How does a binder grip a surface where oily side chains, exposed backbone and charges of both signs lie side by side? It has to cover the nonpolar patches while giving polar groups a substitute for the water they lose. That was the problem posed to a nanobody by a site on the methanogenesis regulatory histidine kinase FilI from Methanothrix harundinacea.

The target sequence was: RDRLLSASAAASYSLLVNYDIDQIIIDVLQLLGEAVEADRAYIFENQTVDGEVLMSQRYEWTKGEVEPQINNPVLQSLPYHPDSSTFYEIISRGRPYVGLVKDLPESERAYLAPQGIVSILIVPIFVEDRLWGFIGFDDCHRERFWSNGEISVLQVAAGSIGGAFIR

The nanobody began as: DVQLVESGGGLVQPGGSLRLSCAASGFTFSRYNMGWFRQAPGKEREFIGAISNSGGYTYYEVSEKGRFTISRDNSKNTLYLQMNSLRPEDTAVYYCAASKYWSSYWEYDYWGQGTLVTVSS

Here is the predicted structure of the unmutated complex.
């Protein structure tokens, strides 16, 4: 009955028993994205260049006719702007970032709104206590509400993904 | 100085109806999403539902579907909870709360003091 709990369990099991992480991540994004009825699910990886943390989209799943963003160059080597945005502060402490794009700071709206995103949920991924990146979910049609139960399950799934990135 | 003040609580018979109000002041009400919570004696606080800052969207926990209706009037800085078909298990202190986020996850920024609803024969 609880499709999200079942999807999270299946994703966690797949990540434990398979070692080809690139192959499995796409399947995991589909499982989770369908379970929460999102329009997109994706993973960003962080990298540090000259002491600055940048984020780059690495994986994506899209529902049906939703425009993919995997080839959008704006989403590669994108700075967090931690001095002018709370996004990095929130997720670096292990907390999810959630909101309606219309209510977000201009620095984030500038690259989220052109993607057609109305509601966004970001859950951080930690590897060895380091913010490795994050998994994100978009609703491109509605001001979708994200319940505490949904977020809690997705936080567990993000932990399983982080564990799989430890080689 | 931010205030959220609930009113309209009281004693009501099973099957009855009650309308709660939450008066807001000290912040820009129309920029905040609003939620209703309740806490029965000896139980954890329970999320009832929320209404978006514009009033255009509502979300209800499944267990409350169909009996409770959340609305707001941004011109009066007031949030409402209409409760119908009340049951003894609805007895609780009811709280309104305000958040910048459209979710039940984040700790809400502002909270009211609560209004007691007692459903008893």
């Amino acid at each position: 009955r609880d499709r999200l709990l079942s999807a999270s369990a299946a994703a966690s099991y797949s990540l434990l028993v398979n070692y080809d992480i690139d192959q499995i991540i796409i399947d995991v994004l589909q499982l989770l994205g369908e379970a929460v009825e999102a329009d997109r699910a994706y993973i960003f990886e962080n990298q540090t260049v000259d002491g600055e943390v940048l984020m780059s989209q690495r994986y994506e799943w899209t529902k049906g006719e939703v425009e993919p963003q995997i080839n959008n160059p704006v989403l590669q080597s994108l700075p967090y702007h931690p001095d002018s945005s709370t996004f990095y502060e929130i997720i670096s402490r292990g907390r999810p970032y959630v909101g309606l794009v219309k209510d977000l700071p201009e620095s984030e709206r500038a690259y989220l709104a052109p993607q057609g995103i109305v509601s966004i949920l970001i859950v951080p991924i930690f590897v060895e206590d380091r913010l490795w990146g994050f998994i994100g979910f978009d609703d491109c049609h509605r001001e979708r509400f994200w319940s505490n139960g949904e977020i809690s399950v997705l936080q567990v799934a993000a932990g399983s993904i982080g564990g799989a990135f430890i080689r | 100085d931010v205030q959220l003040v609930e009113s309209g609580g009281g004693l009501v018979q099973p099957g009855g109806s009650l309308r709660l109000s939450c008066a807001a002041s000290g912040f820009t009400f129309s920029r905040y999403n609003m939620g209703w919570f309740r806490q029965a004696p000896g139980k954890e606080r329970e999320f009832i539902g929320a209404i978006s800052n514009s009033g255009g969207y509502t979300y209800y926990e499944v267990s409350e579907k169909g009996r409770f209706t959340i609305s707001r009037d941004n011109s009066k800085n007031t949030l409402y909870l209409q409760m119908n078909s009340l049951r003894p298990e609805d007895t609780a202190v009811y709280y309104c709360a305000a958040s910048k986020y459209w979710s039940s996850y984040w700790e809400y920024d502002y909270w009211g003091q609560g209004t007691l609803v007692t459903v008893s024969s």

Every structure here, and every gain or loss in binding, was a computational estimate rather than a measurement. Residues are numbered sequentially along each chain, without an antibody numbering scheme. Each design was built on, and compared with, the best one so far, which we'll call the parent sequence.

## Design 1: S103L

We begin in CDR3, the nanobody's third binding loop, with S103L. The serine lay against target Val98 and Trp146 and hydrogen-bonded to the Trp146 backbone. This binder was predicted to be looser than the parent sequence. No reliable bound arrangement emerged, but leucine is bulkier and has no hydroxyl, and either difference could matter so close to the target's backbone.

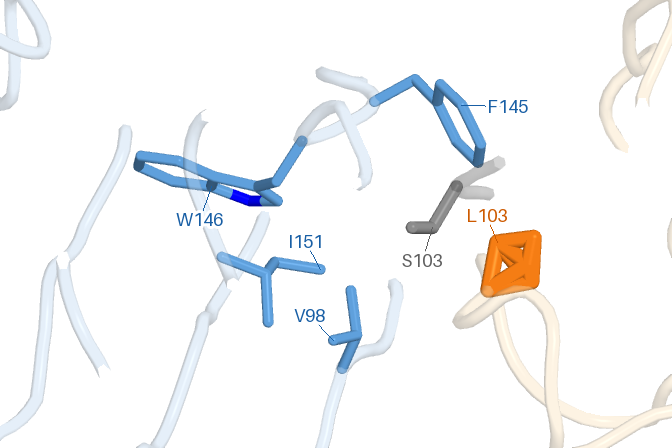
S103L is shown with the old side chain in gray, the new one in orange, and target Val98, Phe145, Trp146 and Ile151 in blue. These views use one predicted model apiece and draw its polar contacts as dashes; the description keeps to bonds found in a majority of the models.

## Design 2: W102M

Next door, W102M replaced a tryptophan that touched target Leu100, Arg144 and Phe145 and hydrogen-bonded to the Glu143 backbone. For predicted binding to the target, the substitution was harmful. The new contacts were too uncertain to read. Methionine is hydrophobic too, but it probably could not stand in for a broad ring carrying a hydrogen-bond donor.

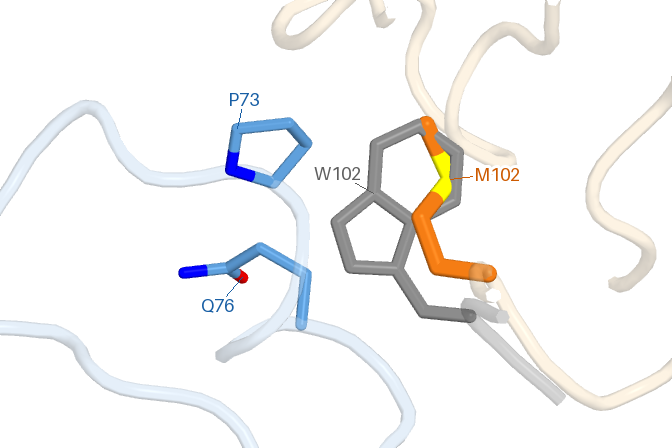
W102M is shown with target Pro73 and Gln76, the parent overlaid on the new pose.

## Design 3: N53D

Let's talk about N53D, in CDR2, where the asparagine hydrogen-bonded to target Lys102 and Asp103. It helped predicted binding greatly, and this design became the parent sequence.

Asp53 formed a salt bridge with Lys102, which apparently outweighed the like charge of target Glu143 nearby. Elsewhere, binder Tyr57 gained contact with target Arg142 and binder Trp102 with Glu143, while binder Tyr105 let go of target Asn148.

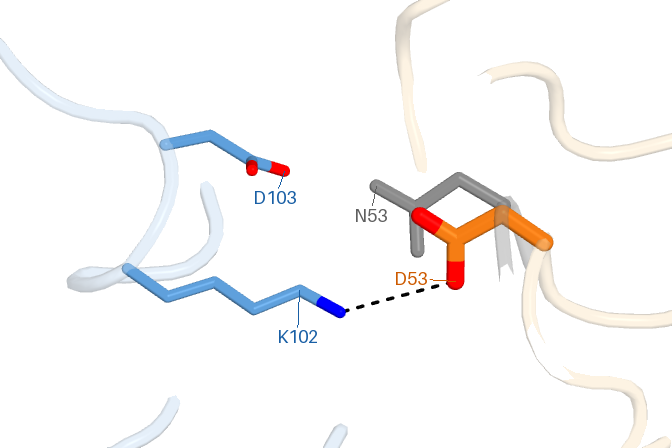
N53D is shown with target Lys102 and Asp103.

## Design 4: W102E

The next change was W102E, at the tryptophan that now spanned target Leu100, Glu143, Arg144 and Phe145. The binder's modelled hold became far looser, and its placement was uncertain. Glutamate would both remove the aromatic surface and bring a negative charge toward Glu143, a plausible double penalty.

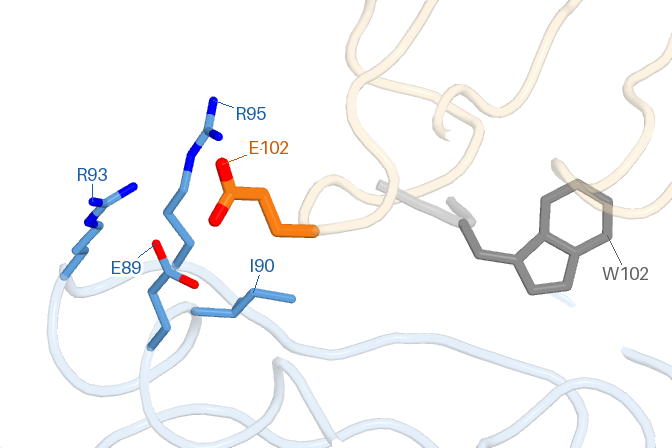
W102E is shown with target Glu89, Ile90, Arg93 and Arg95, the parent overlaid on the new pose.

## Design 5: A50V

A50V added two methyl groups to a CDR2 alanine that rested on target Phe145. The prediction was a far looser binder than the parent sequence, with no trustworthy structure to inspect. In the parent, binder Phe47, Tyr59, Trp102 and Ser104 also surrounded that phenylalanine, so there may have been no room for a branched side chain.

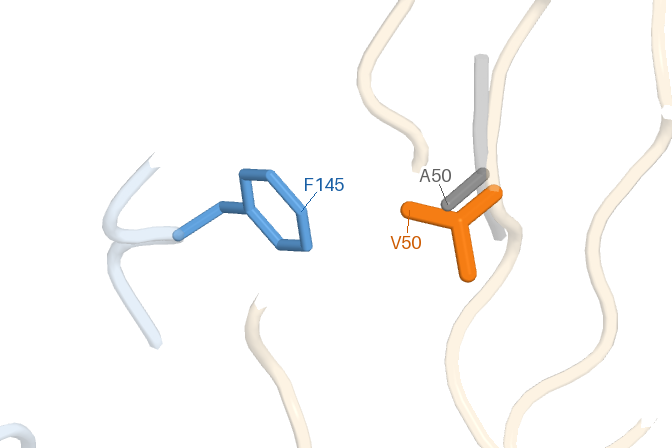
A50V is shown with target Phe145.

## Design 6: Y57Q

Also in CDR2, Y57Q replaced a tyrosine lying against target Arg142 and Glu143. For binding, this was computed to be very harmful. The model could not place the binder with confidence. A flat ring can shelter the carbon stretches of long charged side chains, and flexible glutamine presumably did that poorly.

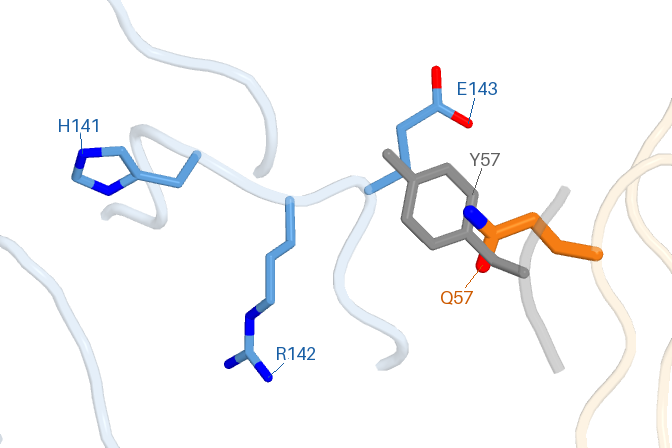
Y57Q is shown with target His141, Arg142 and Glu143.

## Design 7: D53E

Now consider D53E, which lengthened the binder's salt-bridge partner for target Lys102 by one carbon. It hurt predicted binding badly, and left the new contacts unresolved. Since the charge was unchanged, geometry was the likely cause: a longer reach might miss the lysine or approach the target's acidic Asp103 and Glu143.

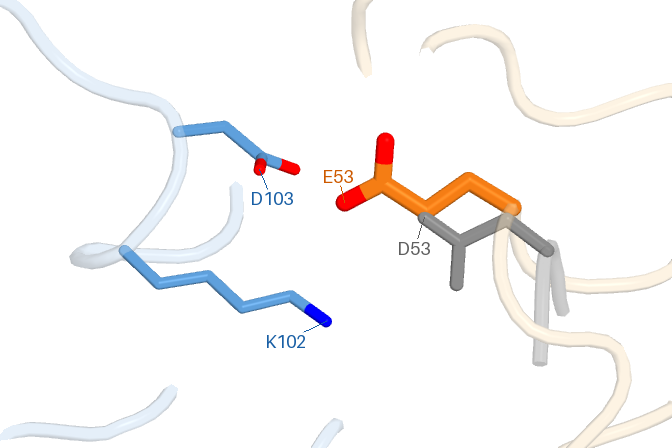
D53E is shown with target Lys102 and Asp103.

## Design 8: N33H/W106Y

Two changes came together in N33H/W106Y. Asn33, in CDR1, had no consistent contact with the target, and Trp106, in CDR3, leaned on target Ile90 and Arg95. The predicted hold became tighter, and both substitutions joined the parent sequence.

His33 hydrogen-bonded to target Asp103. Tyr106 touched target Val98 and hydrogen-bonded to the Pro96 backbone, while binder Trp102 lost contact with target Arg144. Each new residue had found a polar partner, so either or both could have supplied the gain.

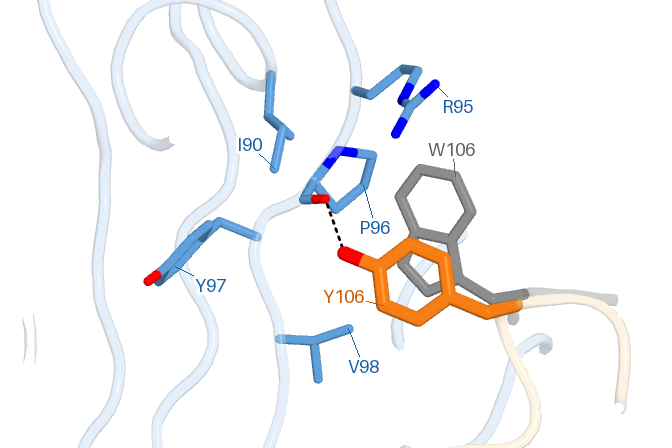
W106Y is shown with target Ile90, Arg95, Pro96, Tyr97 and Val98.

## Design 9: W102Y/S103N

W102Y/S103N altered two CDR3 neighbours that hydrogen-bonded to the target's backbone, the tryptophan at Glu143 and the serine at Trp146. The resulting binder was expected to be far looser than the parent sequence.

Tyr102 still covered target Leu100, Glu143 and Phe145 and added Arg144, and Asn103 still touched Val98 and Trp146. Yet both backbone hydrogen bonds were gone. That loss probably outweighed new bonds from binder Tyr105 to target Gln155 and from binder Tyr106 to the Val98 backbone, though we cannot divide the cost between the substitutions.

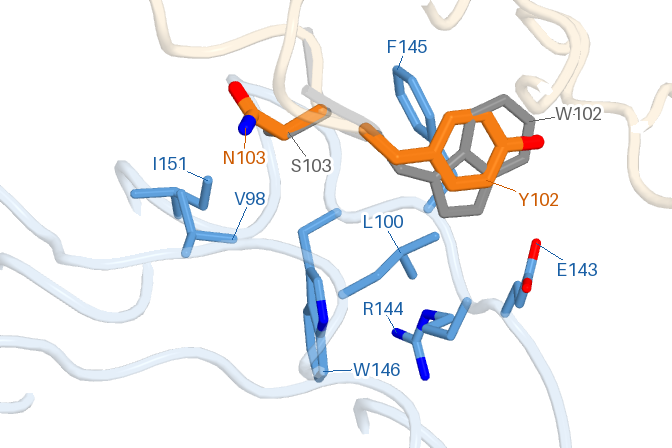
W102Y/S103N is shown with target residues including Val98, Leu100, Glu143, Phe145 and Trp146.

## Design 10: S103T/S104D

S103T/S104D replaced both CDR3 serines. Ser103 touched target Val98 and Trp146 and bonded to the latter's backbone. Ser104 lay on target Phe145 and hydrogen-bonded to the backbones of Trp146 and Asn148. For predicted binding, the pair was beneficial, and it was carried forward.

Thr103, still bearing a hydroxyl, kept the backbone bond and the Val98 contact but no longer packed against Trp146. Asp104 gave up its bond to Trp146, kept the one to Asn148, and spread across Phe145, Ser147 and Asn148. Binder Tyr105 regained Asn148, and binder Tyr106 bonded to the Val98 backbone. Broader coverage of the target loop may explain the gain, but neither substitution was tested alone.

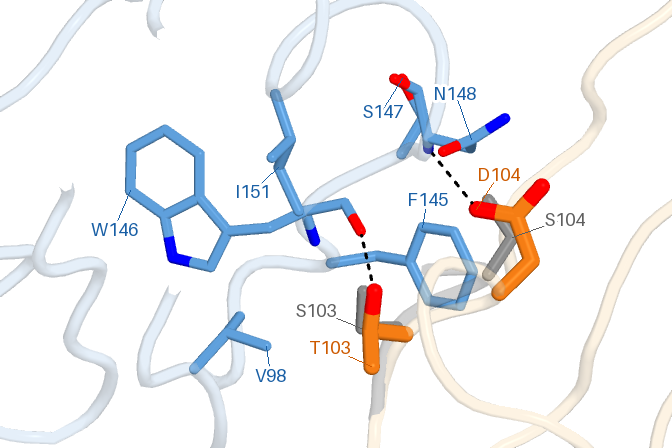
S103T/S104D is shown with target residues including Val98, Phe145, Trp146, Ser147 and Asn148.

## Design 11: W102Y/D104W

Let's turn to W102Y/D104W. It shrank the ring over target Leu100, Glu143 and Phe145, and put a large ring where aspartate met Phe145, Ser147 and Asn148. This hurt modelled binding severely, and no dependable complex emerged. Losing the tryptophan's backbone bond, crowding the target loop, or both could have been responsible.

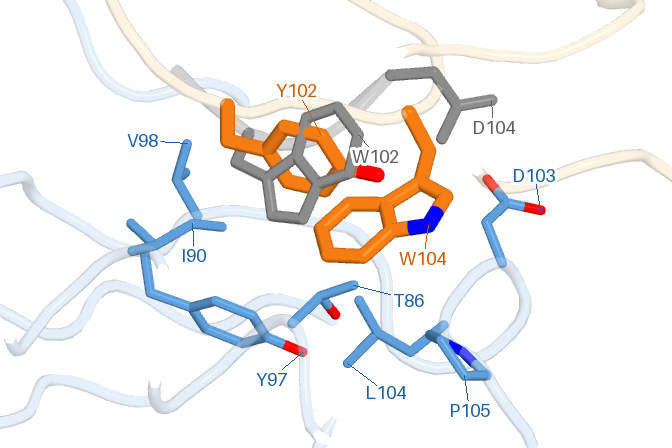
W102Y/D104W is shown with target residues including Ile90, Tyr97, Val98 and Asp103, the parent overlaid on the new pose.

## Design 12: T103V/D104S

The next change, T103V/D104S, replaced the threonine bonded to the backbone of target Trp146 and the aspartate lying along Phe145, Ser147 and Asn148. The computed hold became far looser.

Val103 still touched target Val98 but made no backbone bond. Ser104 touched Phe145 and hydrogen-bonded to Asn148. Among other shifts, binder Ala50 and Tyr57 lost contact with target Phe145 and Arg142, respectively. Valine is nearly threonine's shape without the hydroxyl, and serine had served at 104 before, so the missing hydroxyl was a reasonable suspect, although this pair did not isolate it.

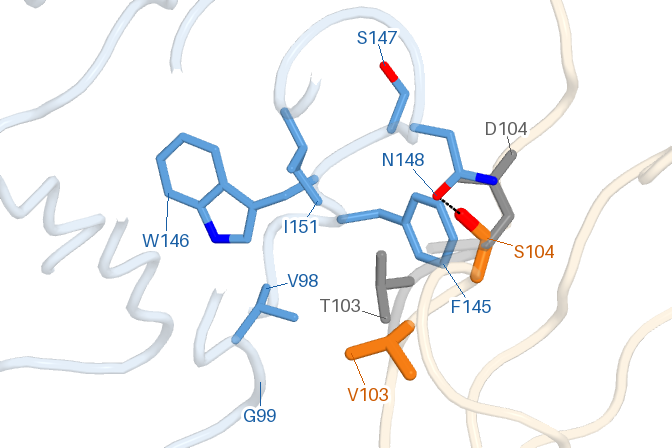
T103V/D104S is shown with target residues including Val98, Phe145, Trp146, Ser147 and Asn148.

## Design 13: Y106K

Y106K replaced the tyrosine that touched target Val98 and bonded to the backbones of Pro96 and Val98. This binder was predicted to be much looser than the parent sequence. Lys106 lost those contacts and sat near target Arg95, where the two positive charges probably repelled. Other contacts slipped too, including binder Tyr59 with target Ser147 and binder Asp104 with target Asn148.

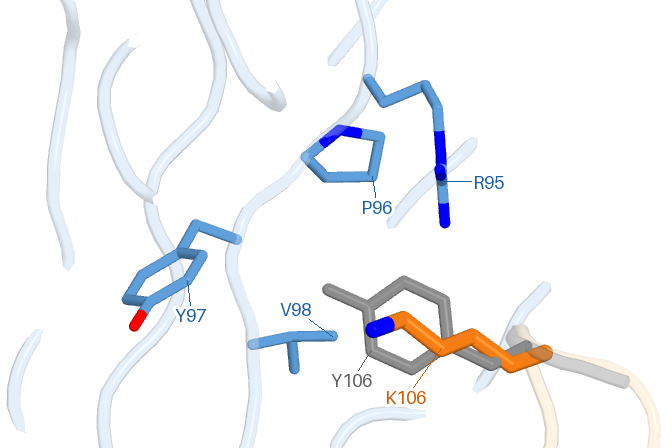
Y106K is shown with target Arg95, Pro96, Tyr97 and Val98.

## Design 14: A50D

A50D put a carboxylate on the alanine that touched target Phe145. For modelled binding, it was very harmful. The bound arrangement was uncertain, but as with valine, extra bulk may not have fitted, and burying a charge among aromatic rings would add to the cost.

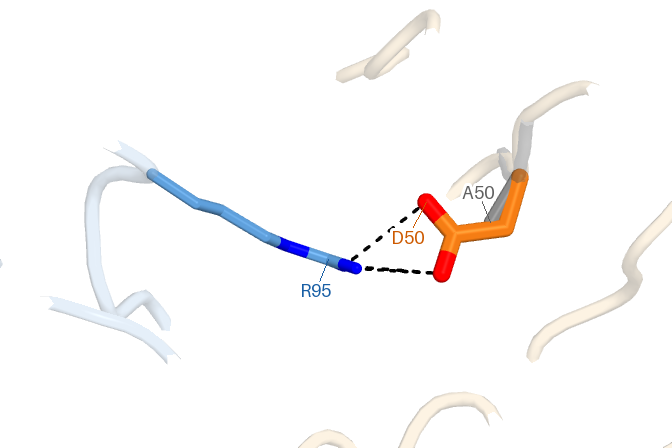
A50D is shown with target Arg95, the parent overlaid on the new pose.

## What the predictions favored

The best of the series was design 10, carrying N33H/N53D/S103T/S104D/W106Y. It was predicted to bind far better than the starting nanobody, and its interface was modelled with confidence.

Its sequence was: DVQLVESGGGLVQPGGSLRLSCAASGFTFSRYHMGWFRQAPGKEREFIGAISDSGGYTYYEVSEKGRFTISRDNSKNTLYLQMNSLRPEDTAVYYCAASKYWTDYYEYDYWGQGTLVTVSS

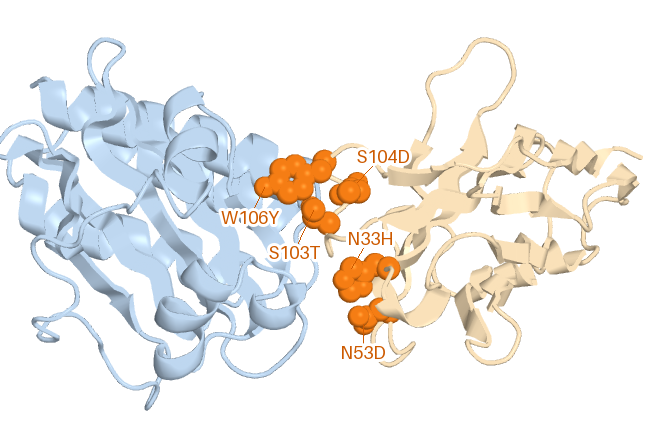
The whole complex is shown with the target in pale blue, the binder in pale orange, and the side chains that differ from the start as orange spheres.

So what did this target want? The predictions favored a CDR3 that combined packing with hydrogen bonds to the target's backbone. On the binder, that meant tryptophan at 102, a small hydroxyl-bearing residue at 103, and tyrosine at 106. Aspartate at 104 and histidine at 33 belonged to the best design, though they, like Thr103 and Tyr106, were introduced only in pairs.

Around target Phe145, the favored arrangement was a small alanine at binder position 50 among aromatic neighbours. CDR2 also did best with a ring at 57 against target Arg142 and Glu143, and with a short acid at 53 facing target Lys102, the one single substitution that gave a large predicted gain.

The predictions argued against bulk or charge at binder position 50, a longer acid at 53, a positive charge near target Arg95, and any replacement that kept the packing while giving up the hydrogen bonds from binder positions 102 and 103 to the target's backbone.